# Antibody Fv variants against a bacterial polymerase beta nucleotidyltransferase domain-containing protein

The target is a polymerase beta nucleotidyltransferase domain-containing protein from bacteria.

Target sequence: MDTETIKKIIQESNITRSEIEKKPIIAIYLFGSYAKGKEKAKSDIDLAFVFDERFYKEDPFRALQEAELLGSEIGKMMHKAVDVVILNGASLSFAYYTVRNGICLYEIGTVNRILYEVTLDNKYQDFMPFIKELRDIKRRILIGRD

Starting Fv, numbered sequentially along each chain: VH: QVQLQESGPGLVKPSETLSLTCTVSGFSFGNYQYHWVRQAPGKGLEWLGVILDSGYTSYNTPFTSRLTISVDTSKNQFSLKLSSVTAADTAVYYCARYTSGYSYHWGQGTLVTVSS VL: EIVLTQSPDFQSVTPKEKVTITCRASQSIESFLHWYQQKPDQSPKLLIKHASILMSGIPSRFSGSGSGTDFTLTINSLEAEDAATYYCQQYYKSPSTFGQGTKLEIK

Here is the predicted structure of the unmutated complex.
Amino acid sequence: MDTETIKKIIQESNITRSEIEKKPIIAIYLFGSYAKGKEKAKSDIDLAFVFDERFYKEDPFRALQEAELLGSEIGKMMHKAVDVVILNGASLSFAYYTVRNGICLYEIGTVNRILYEVTLDNKYQDFMPFIKELRDIKRRILIGRD
Amino acid sequence: QVQLQESGPGLVKPSETLSLTCTVSGFSFGNYQYHWVRQAPGKGLEWLGVILDSGYTSYNTPFTSRLTISVDTSKNQFSLKLSSVTAADTAVYYCARYTSGYSYHWGQGTLVTVSS
Amino acid sequence: EIVLTQSPDFQSVTPKEKVTITCRASQSIESFLHWYQQKPDQSPKLLIKHASILMSGIPSRFSGSGSGTDFTLTINSLEAEDAATYYCQQYYKSPSTFGQGTKLEIK
């Protein structure tokens, strides 16, 4: 099972696409070993979901259950275990790198996905000066000890 | 392989607060759901509540005024506090962590007895 | 709150026979139902997720079916180690709830 087959199942299956479109999902990304082309026969398929922010904040538990059900249905069709994560509640670094290094499998609309990704990038860039400062401080401490 | 271990006092006096900690060891990816479930002796399973990594909580209706679930991801721990306990709160308490729909890992359970 | 009612509460079964356990929800829960097995003095063990998906390592004699309000756990050829209490759980809405349990014994 390769990335192109996964894309086809999600994007072209009338049943799968219809189920996805019933939910307030902004985008679905493939990440992990399959996105890197490093999958093995027993590798799980890793899917990351972005929900509408209002829906997610209102009921994060329900959002997780919806993603889990969709992932399980996809896994059933592909005869593979599927791991799901929700980026709305993930750490900023995890969400940023998952989107940057992942493959978009589904988007409700290009504008909606781009807005999400730009917003995420802006938050990450605001965070980066702080992380760079901490890393520089730690490096100076370690060098000073050595 | 993920392992969960409940810890806390096995005996709690009526009207006091039952406090348990679940320590998670082992490696897993994904968004975590941290659940507490209990089972009174000879009875069925009762869901108490969940906390997500985000801090979102949801509690079973009878417990909304007495129950607090918290998580400390830096320590790989999550906790339960149940205030104003009575003998009806005597049960085996299970912690469980769920990830991505098939990493259901349960603790062994710990009996907590509420008695004078 | 969504009430799950299991049937039967108790069943004594001859090995190799087919066993059917039902779970009925008080309102539609779509496919958001799990089945657990619990043996005495043990933690619950997830058998089937999402009504019909068999968990890894669970024998193929177990299966689940249903959606909406009516769900079934089937054991096609009962083994002695299958003597346990079985629970359904809905996770469609908070609060999540369990059925009252079905105890299976071997004759």
């Amino acid at each position: 099972m390769d990335t192109e087959t996964i894309k086809k199942i999600i994007q072209e299956s009338n049943i799968t696409r219809s189920e996805i479109e019933k939910k307030p999902i902004i985008a679905i990304y493939l990440f992990g070993s399959y996105a890197k082309g490093k999958e093995k026969a027993k590798s799980d398929i890793d899917l990351a979901f972005v929900f509408d922010e209002r829906f997610y904040k209102e009921d994060p538990f329900r959002a997780l259950q919806e993603a889990e059900l969709l992932g399980s249905e996809i896994g059933k069709m592909m005869h593979k275990a599927v791991d799901v994560v929700i980026l709305n509640g993930a750490s900023l670094s995890f969400a940023y790198y998952t989107v940057r290094n992942g493959i978009c499998l589904y988007e409700i609309g290009t504008v909606n996905r781009i807005l999400y990704e730009v917003t995420l990038d802006n938050k990450y860039q605001d965070f980066m000066p702080f992380i760079k400062e901490l890393r520089d401080i730690k490096r100076r401490i370690l060098i000073g000890r050595d | 392989q993920v392992q969960l271990q409940e810890s806390g006092p096995g005996l709690v006096k009526p009207s006091e607060t039952l406090s348990l900690t679940c320590t998670v060891s082992g490696f897993s990816f994904g968004n975590y759901q941290y659940h507490w479930v209990r089972q009174a002796p000879g009875k069925g399973l009762e869901w108490l509540g969940v906390i997500l990594d985000s801090g979102y909580t949801s509690y079973n209706t009878p417990f909304t005024s007495r129950l607090t679930i918290s998580v400390d991801t830096s320590k790989n721990q999550f906790s339960l506090k149940l205030s104003s306990v009575t003998a009806a709160d005597t049960a085996v308490y299970y912690c469980a962590r769920y990830t991505s729909g098939y990493s259901y890992h349960w603790g062994q359970g710990t009996l907590v007895t509420v008695s004078s | 709150e969504i009430v799950l009612t299991q049937s039967p509460d108790f069943q004594s079964v001859t090995p190799k026979e087919k066993v059917t356990i039902t779970c009925r929800a008080s309102q539609s829960i779509e496919s958001f139902l799990h089945w657990y097995q619990q043996k005495p003095d043990q933690s619950p063990k997830l058998l089937i997720k999402h009504a019909s998906i068999l968990m890894s390592g669970i024998p193929s004699r177990f299966s689940g079916s249903g959606s909406g309000t009516d769900f079934t756990l089937t054991i096609n050829s009962l083994e002695a180690e299958d003597a346990a209490t079985y629970y359904c759980q809905q996770y469609y809405k908070s609060p999540s709830t369990f059925g009252q349990g079905t105890k299976l014994e071997i004759k």

All structures and binding outcomes here are computed predictions, and none has been tested by experiment.

## Heavy glycine 101 to lysine

Following the swap of heavy glycine 101 to lysine, the complex shows essentially unchanged predicted binding. In CDR-H3, Gly101 only grazes target Glu68, whereas the lysine forms a salt bridge with target Asp44 and rests against target Asp83. Light Tyr92 meanwhile loses its backbone hydrogen bond to target Arg62, which may offset the gain. The starting design remains the incumbent, the best design so far.

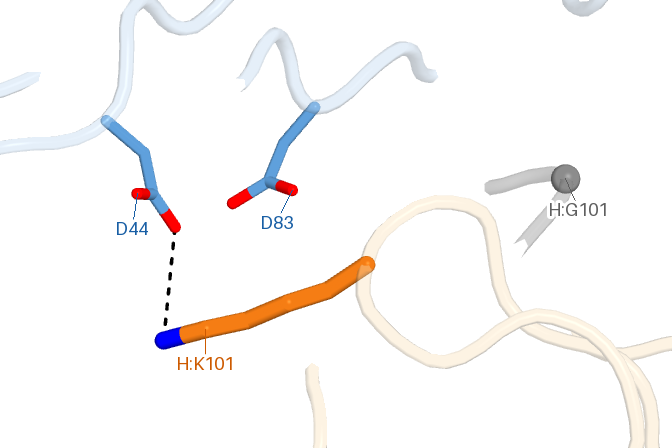
Heavy glycine 101 to lysine near target Asp44 and Asp83, with the old binder laid onto the new pose, the old residue gray, the new one orange and the target residues blue. Each close-up shows one of several predicted models, with close polar atoms joined by dashes; only those that persist from model to model count as bonds in the text.

## Light tyrosine 92 to leucine

The light tyrosine 92 to leucine variant is predicted to bind less tightly than the incumbent. Tyr92, in CDR-L3, lies against target Arg62 and makes a backbone hydrogen bond to it. The variant cannot be placed reliably, so its contacts are unknown, but a flat ring plausibly suits the arginine better than a branched aliphatic group.

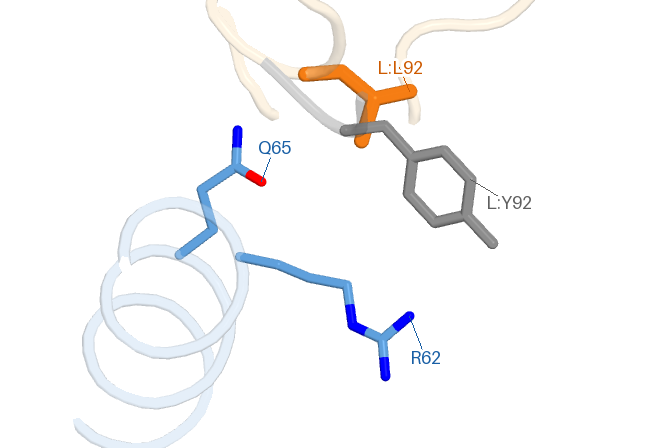
Light tyrosine 92 to leucine, with target Arg62 and Gln65.

## Heavy asparagine 31 to phenylalanine

Changing heavy asparagine 31 to phenylalanine should weaken binding. This CDR-H1 asparagine meets a target strand, touching Val85 and hydrogen bonding to the backbone of Ile86. No dependable pose emerges for phenylalanine, which is bulkier and has no polar group to offer that backbone.

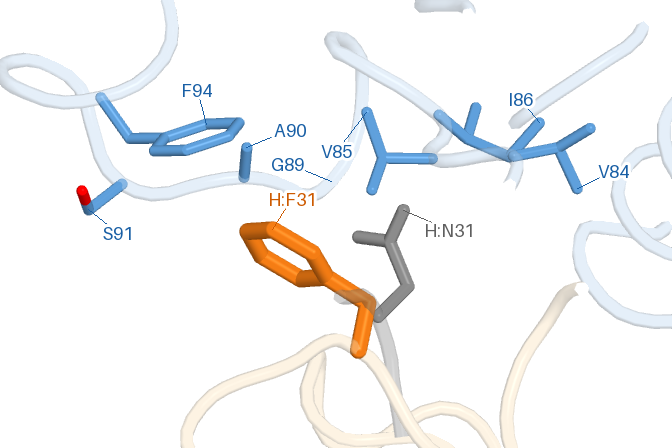
Heavy asparagine 31 to phenylalanine, with target residues including Val85, Ile86 and Phe94.

## Heavy serine 100 to aspartate

For heavy serine 100 to aspartate, computed binding is weaker than the incumbent's. Ser100 of CDR-H3 sits against target Asp83 and Val84. The variant's placement is uncertain, but a carboxylate here would probably be repelled by target Asp83.

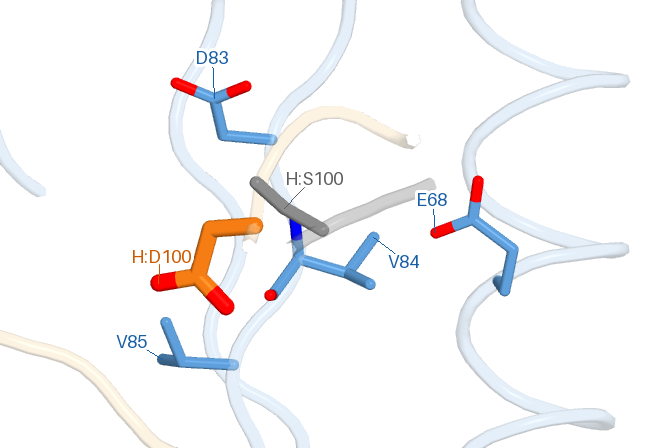
Heavy serine 100 to aspartate, laid onto the earlier design's pose, with target Glu68, Asp83, Val84 and Val85.

## Light serine 31 to lysine

Following the swap of light serine 31 to lysine, the complex shows greatly improved predicted binding. The CDR-L1 serine only brushes target Leu69, while the longer lysine reaches target Glu73 and forms a salt bridge. The gain likely comes from matching a charge on this acidic helix at a position that had little contact to lose. This variant becomes the incumbent.

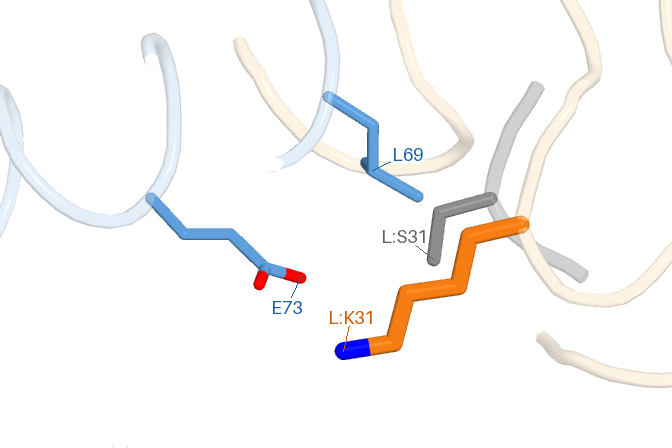
Light serine 31 to lysine, with target Leu69 and Glu73.

## Light phenylalanine 32 to tyrosine

The light phenylalanine 32 to tyrosine variant is predicted to bind far less tightly than the incumbent. Phe32, in CDR-L1, lies across target Gln65, Glu66 and Leu69. Tyrosine stays against Gln65 and Leu69 but trades the Glu66 packing for a hydrogen bond. Elsewhere, heavy His35 loses contact with target Phe61, and light Glu30 loses its salt bridge to target Lys23. Accommodating the hydroxyl may cost more than its hydrogen bond returns.

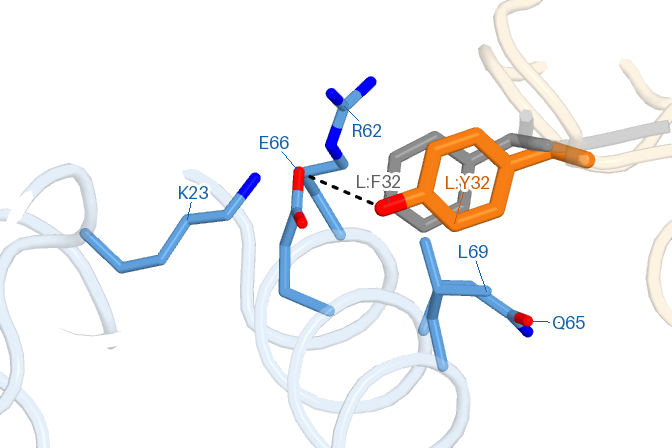
Light phenylalanine 32 to tyrosine, with target Lys23, Arg62, Gln65, Glu66 and Leu69.

## Heavy leucine 52 to isoleucine

Changing heavy leucine 52 to isoleucine is expected to weaken binding. The CDR-H2 leucine contacts target Pro60, and isoleucine touches target Phe61 as well. At target Glu68, a hydrogen bond from heavy Tyr104 appears while packing by heavy Tyr98 disappears. These exchanges do not clearly explain the decline.

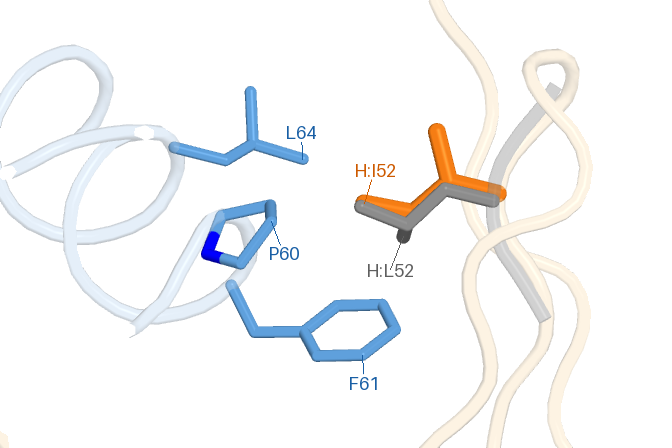
Heavy leucine 52 to isoleucine, with target Pro60, Phe61 and Leu64.

## Heavy serine 54 to aspartate

For heavy serine 54 to aspartate, modelled binding falls below the incumbent's. Ser54, in CDR-H2, makes only glancing contact with target Tyr56 and Gly89. Aspartate gains a hydrogen bond to that tyrosine, but heavy Tyr98 no longer rests on target Glu68. The new bond may not repay the cost of partly removing a charged group from water.

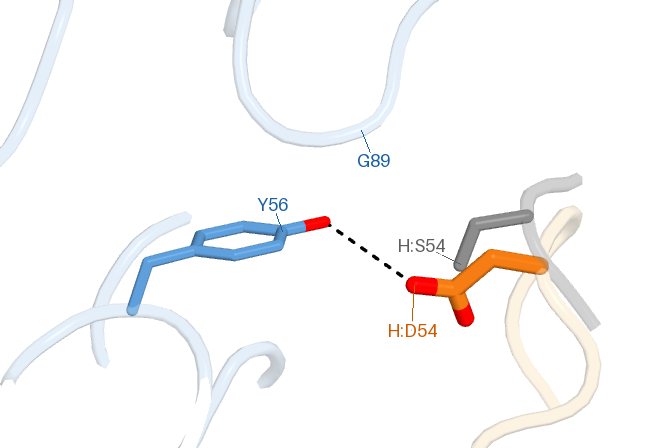
Heavy serine 54 to aspartate, with target Tyr56 and Gly89.

## Heavy serine 100 to tryptophan

Following the swap of heavy serine 100 to tryptophan, the complex shows severely impaired predicted binding. In the incumbent, this serine fits against target Val84 and hydrogen bonds to its backbone. The tryptophan variant has no trustworthy pose. Together with the aspartate result, this suggests that the site suits a small, uncharged polar residue.

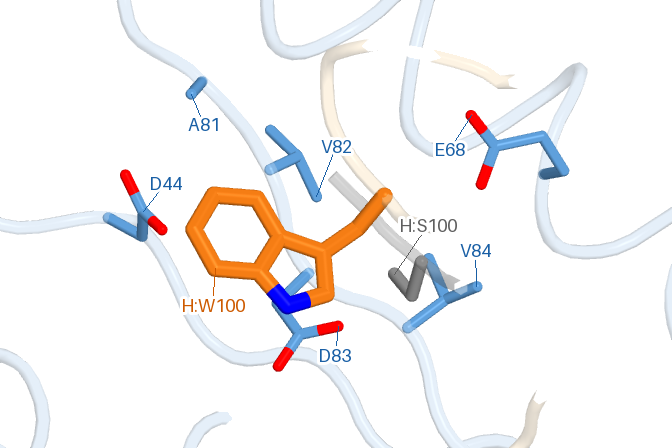
Heavy serine 100 to tryptophan, with target residues including Glu68, Val82, Asp83 and Val84.

## Heavy tyrosine 56 to serine

The heavy tyrosine 56 to serine variant is predicted to bind much less tightly than the incumbent. This CDR-H2 tyrosine leans on target Pro60, and aromatic rings often pair well with proline. The variant's binding geometry is unresolved, but serine is probably too small to replace that surface.

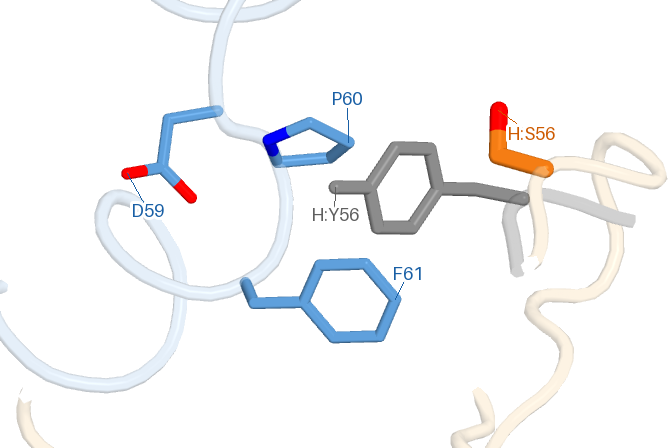
Heavy tyrosine 56 to serine, with target Asp59, Pro60 and Phe61.

## Heavy leucine 52 to tyrosine

Changing heavy leucine 52 to tyrosine is expected to make binding weaker. Tyrosine keeps the contact with target Pro60, but the binder shifts. Heavy Ser54 gains a hydrogen bond between its backbone and that of target Gly89, light Ser96 meets target Phe61, and heavy Tyr98 moves from target Glu68 to Leu64. Heavy Gln33 loses its packing against target Leu64 and its hydrogen bond to target Gln65. Since isoleucine also ranks lower, leucine's particular shape seems to matter here.

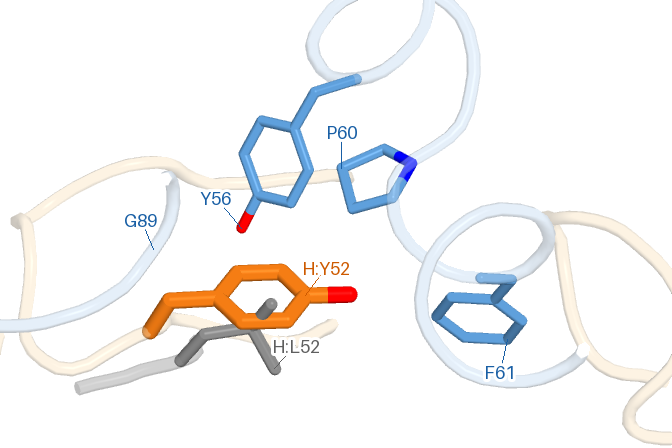
Heavy leucine 52 to tyrosine, with the old binder laid onto the new pose beside target Tyr56, Pro60, Phe61 and Gly89.

## Light phenylalanine 32 to tryptophan

For light phenylalanine 32 to tryptophan, computed binding is far weaker than the incumbent's. Phenylalanine fits against target Gln65, Glu66 and Leu69, whereas the tryptophan variant cannot be positioned with confidence. Tyrosine and tryptophan both add bulk and a polar group, which suggests a snug site best filled by a plain phenyl ring.

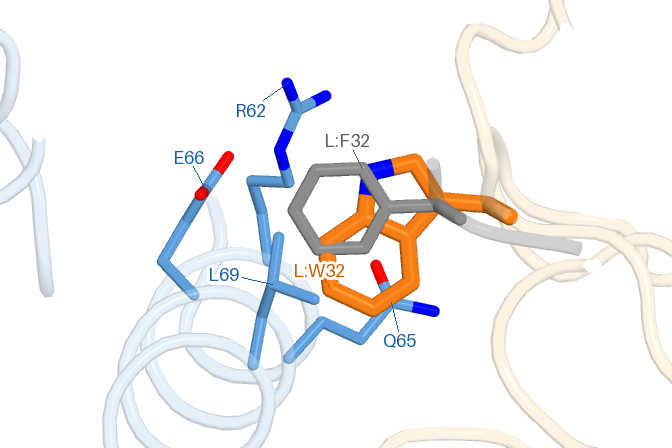
Light phenylalanine 32 to tryptophan, with target Arg62, Gln65, Glu66 and Leu69.

## Heavy tyrosine 56 to leucine

Following the swap of heavy tyrosine 56 to leucine, predicted binding drops sharply. The ring that covers target Pro60 is removed, and no reliable structure shows what leucine does instead. With serine also faring poorly, the position appears to need a broad aromatic face, for which hydrophobicity alone is no substitute.

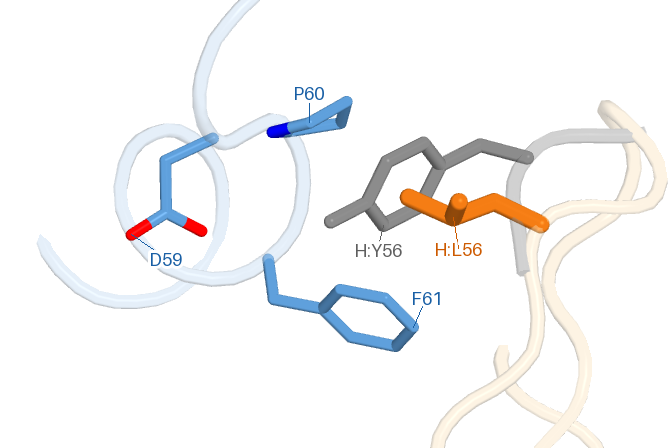
Heavy tyrosine 56 to leucine, with target Asp59, Pro60 and Phe61.

## Light tyrosine 91 to leucine

The light tyrosine 91 to leucine variant is predicted to bind more tightly than the incumbent. Tyr91, in CDR-L3, contacts target Phe61 and Gln65. Leucine retains only Gln65, while heavy Leu52 picks up contact with target Phe61. The smaller side chain may let that ring settle against the heavy chain. This variant, which also carries light Lys31, becomes the incumbent.

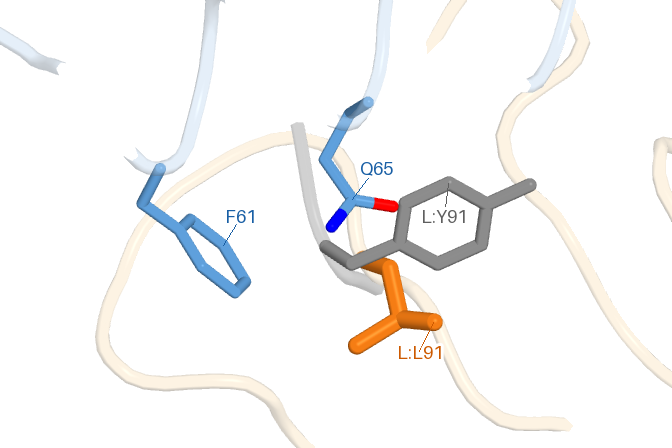
Light tyrosine 91 to leucine, with target Phe61 and Gln65.

## Heavy tyrosine 56 to leucine, revisited

Adding the heavy tyrosine 56 to leucine swap to the new incumbent is expected to make binding far weaker. The tyrosine now spans target Pro60 and Phe61, but leucine reaches only Pro60. Heavy His35 also parts from target Phe61, while heavy Ser100 gains contact with target Glu68. The reduced coverage supports the inference that this position needs a large ring.

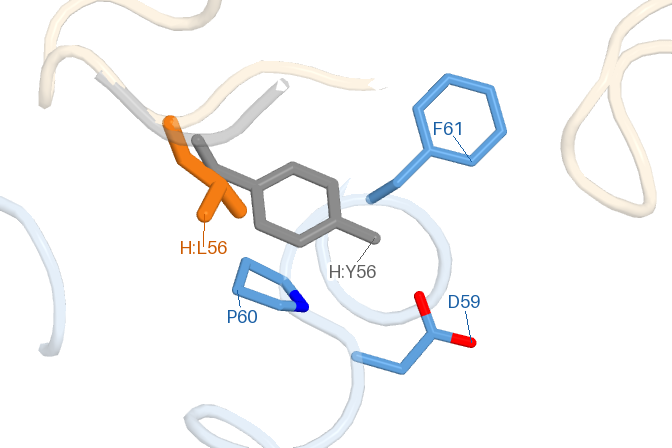
Heavy tyrosine 56 to leucine, beside target Asp59, Pro60 and Phe61.

## Heavy threonine 99 to glycine

For heavy threonine 99 to glycine, modelled binding is stronger than the incumbent's. Either residue at this CDR-H3 position only skims target Glu68, and the swap costs heavy His35 its contact with target Phe61, so the contacts do not explain the gain. Glycine may allow the loop a more relaxed backbone conformation. The swap joins light Lys31 and Leu91 in the incumbent.

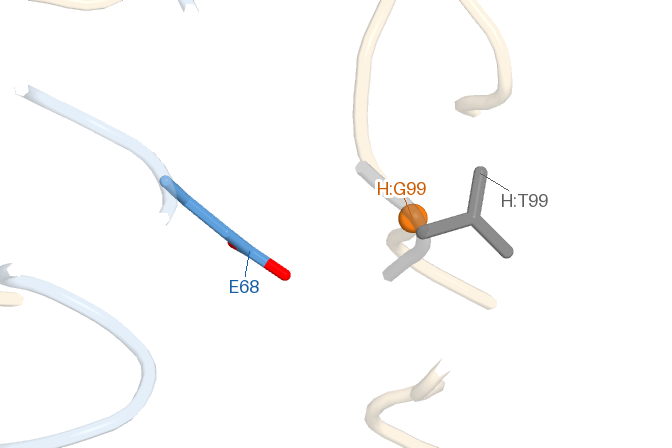
Heavy threonine 99 to glycine, with target Glu68.

## Heavy phenylalanine 29 to leucine

Following the swap of heavy phenylalanine 29 to leucine, the complex shows about the same predicted binding. Phe29, in CDR-H1, rests against target Phe94, while leucine makes no consistent target contact. That aromatic pairing therefore seems to contribute little. The incumbent is retained.

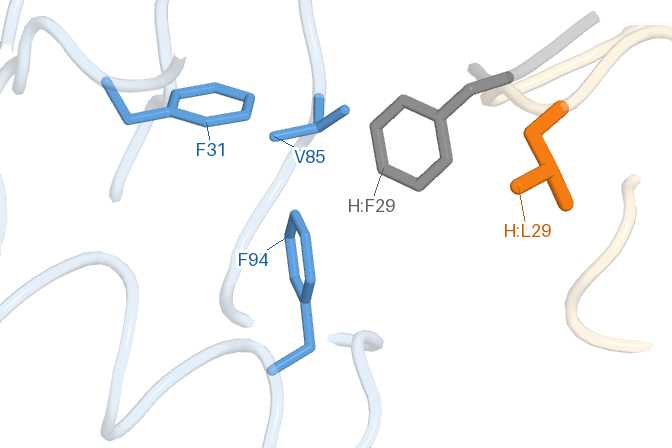
Heavy phenylalanine 29 to leucine, with target Phe31, Val85 and Phe94.

## Final design and target preferences

The best design combines light serine 31 to lysine, light tyrosine 91 to leucine and heavy threonine 99 to glycine. Its predicted binding is far better than that of the starting Fv, and its interface is modelled with confidence.

Final Fv: VH: QVQLQESGPGLVKPSETLSLTCTVSGFSFGNYQYHWVRQAPGKGLEWLGVILDSGYTSYNTPFTSRLTISVDTSKNQFSLKLSSVTAADTAVYYCARYGSGYSYHWGQGTLVTVSS VL: EIVLTQSPDFQSVTPKEKVTITCRASQSIEKFLHWYQQKPDQSPKLLIKHASILMSGIPSRFSGSGSGTDFTLTINSLEAEDAATYYCQQLYKSPSTFGQGTKLEIK

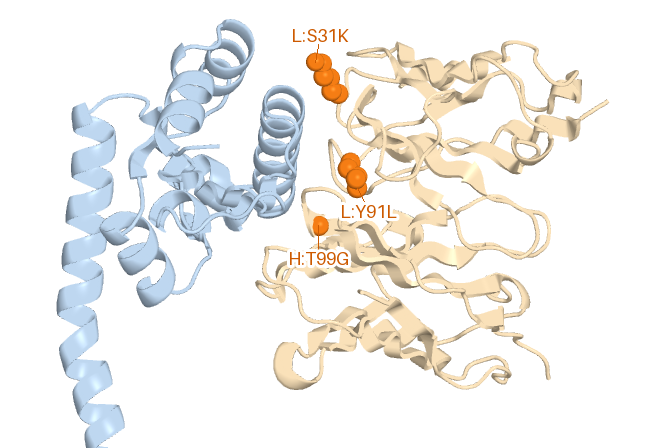
The whole final complex, with the target pale blue, the binder pale orange and the side chains that differ from the start as orange spheres.

Along the target helix, the predictions favor close packing with a complementary charge alongside. Light position 32 prefers phenylalanine against target Gln65, Glu66 and Leu69, and lysine at light 31 pairs with target Glu73. Near the start of the helix, target Pro60 and Phe61 are best served by tyrosine at heavy 56 and leucine at heavy 52. Leucine is preferred to tyrosine at light 91, whereas light 92 favors tyrosine against target Arg62.

Along the target strand, the predictions favor small, neutral polar side chains: heavy Asn31 and Ser100 hydrogen bond to the backbone of target Ile86 and Val84, respectively. In the adjoining CDR-H3 position, heavy 99, glycine is preferred to threonine.

The predictions disfavor extra bulk at light 32 and heavy 31, a large or acidic residue at heavy 100, aspartate at heavy 54, isoleucine or tyrosine at heavy 52, and loss of the ring at heavy 56 or light 92. They appear to reward a new salt bridge or hydrogen bond only when the surrounding fit is preserved.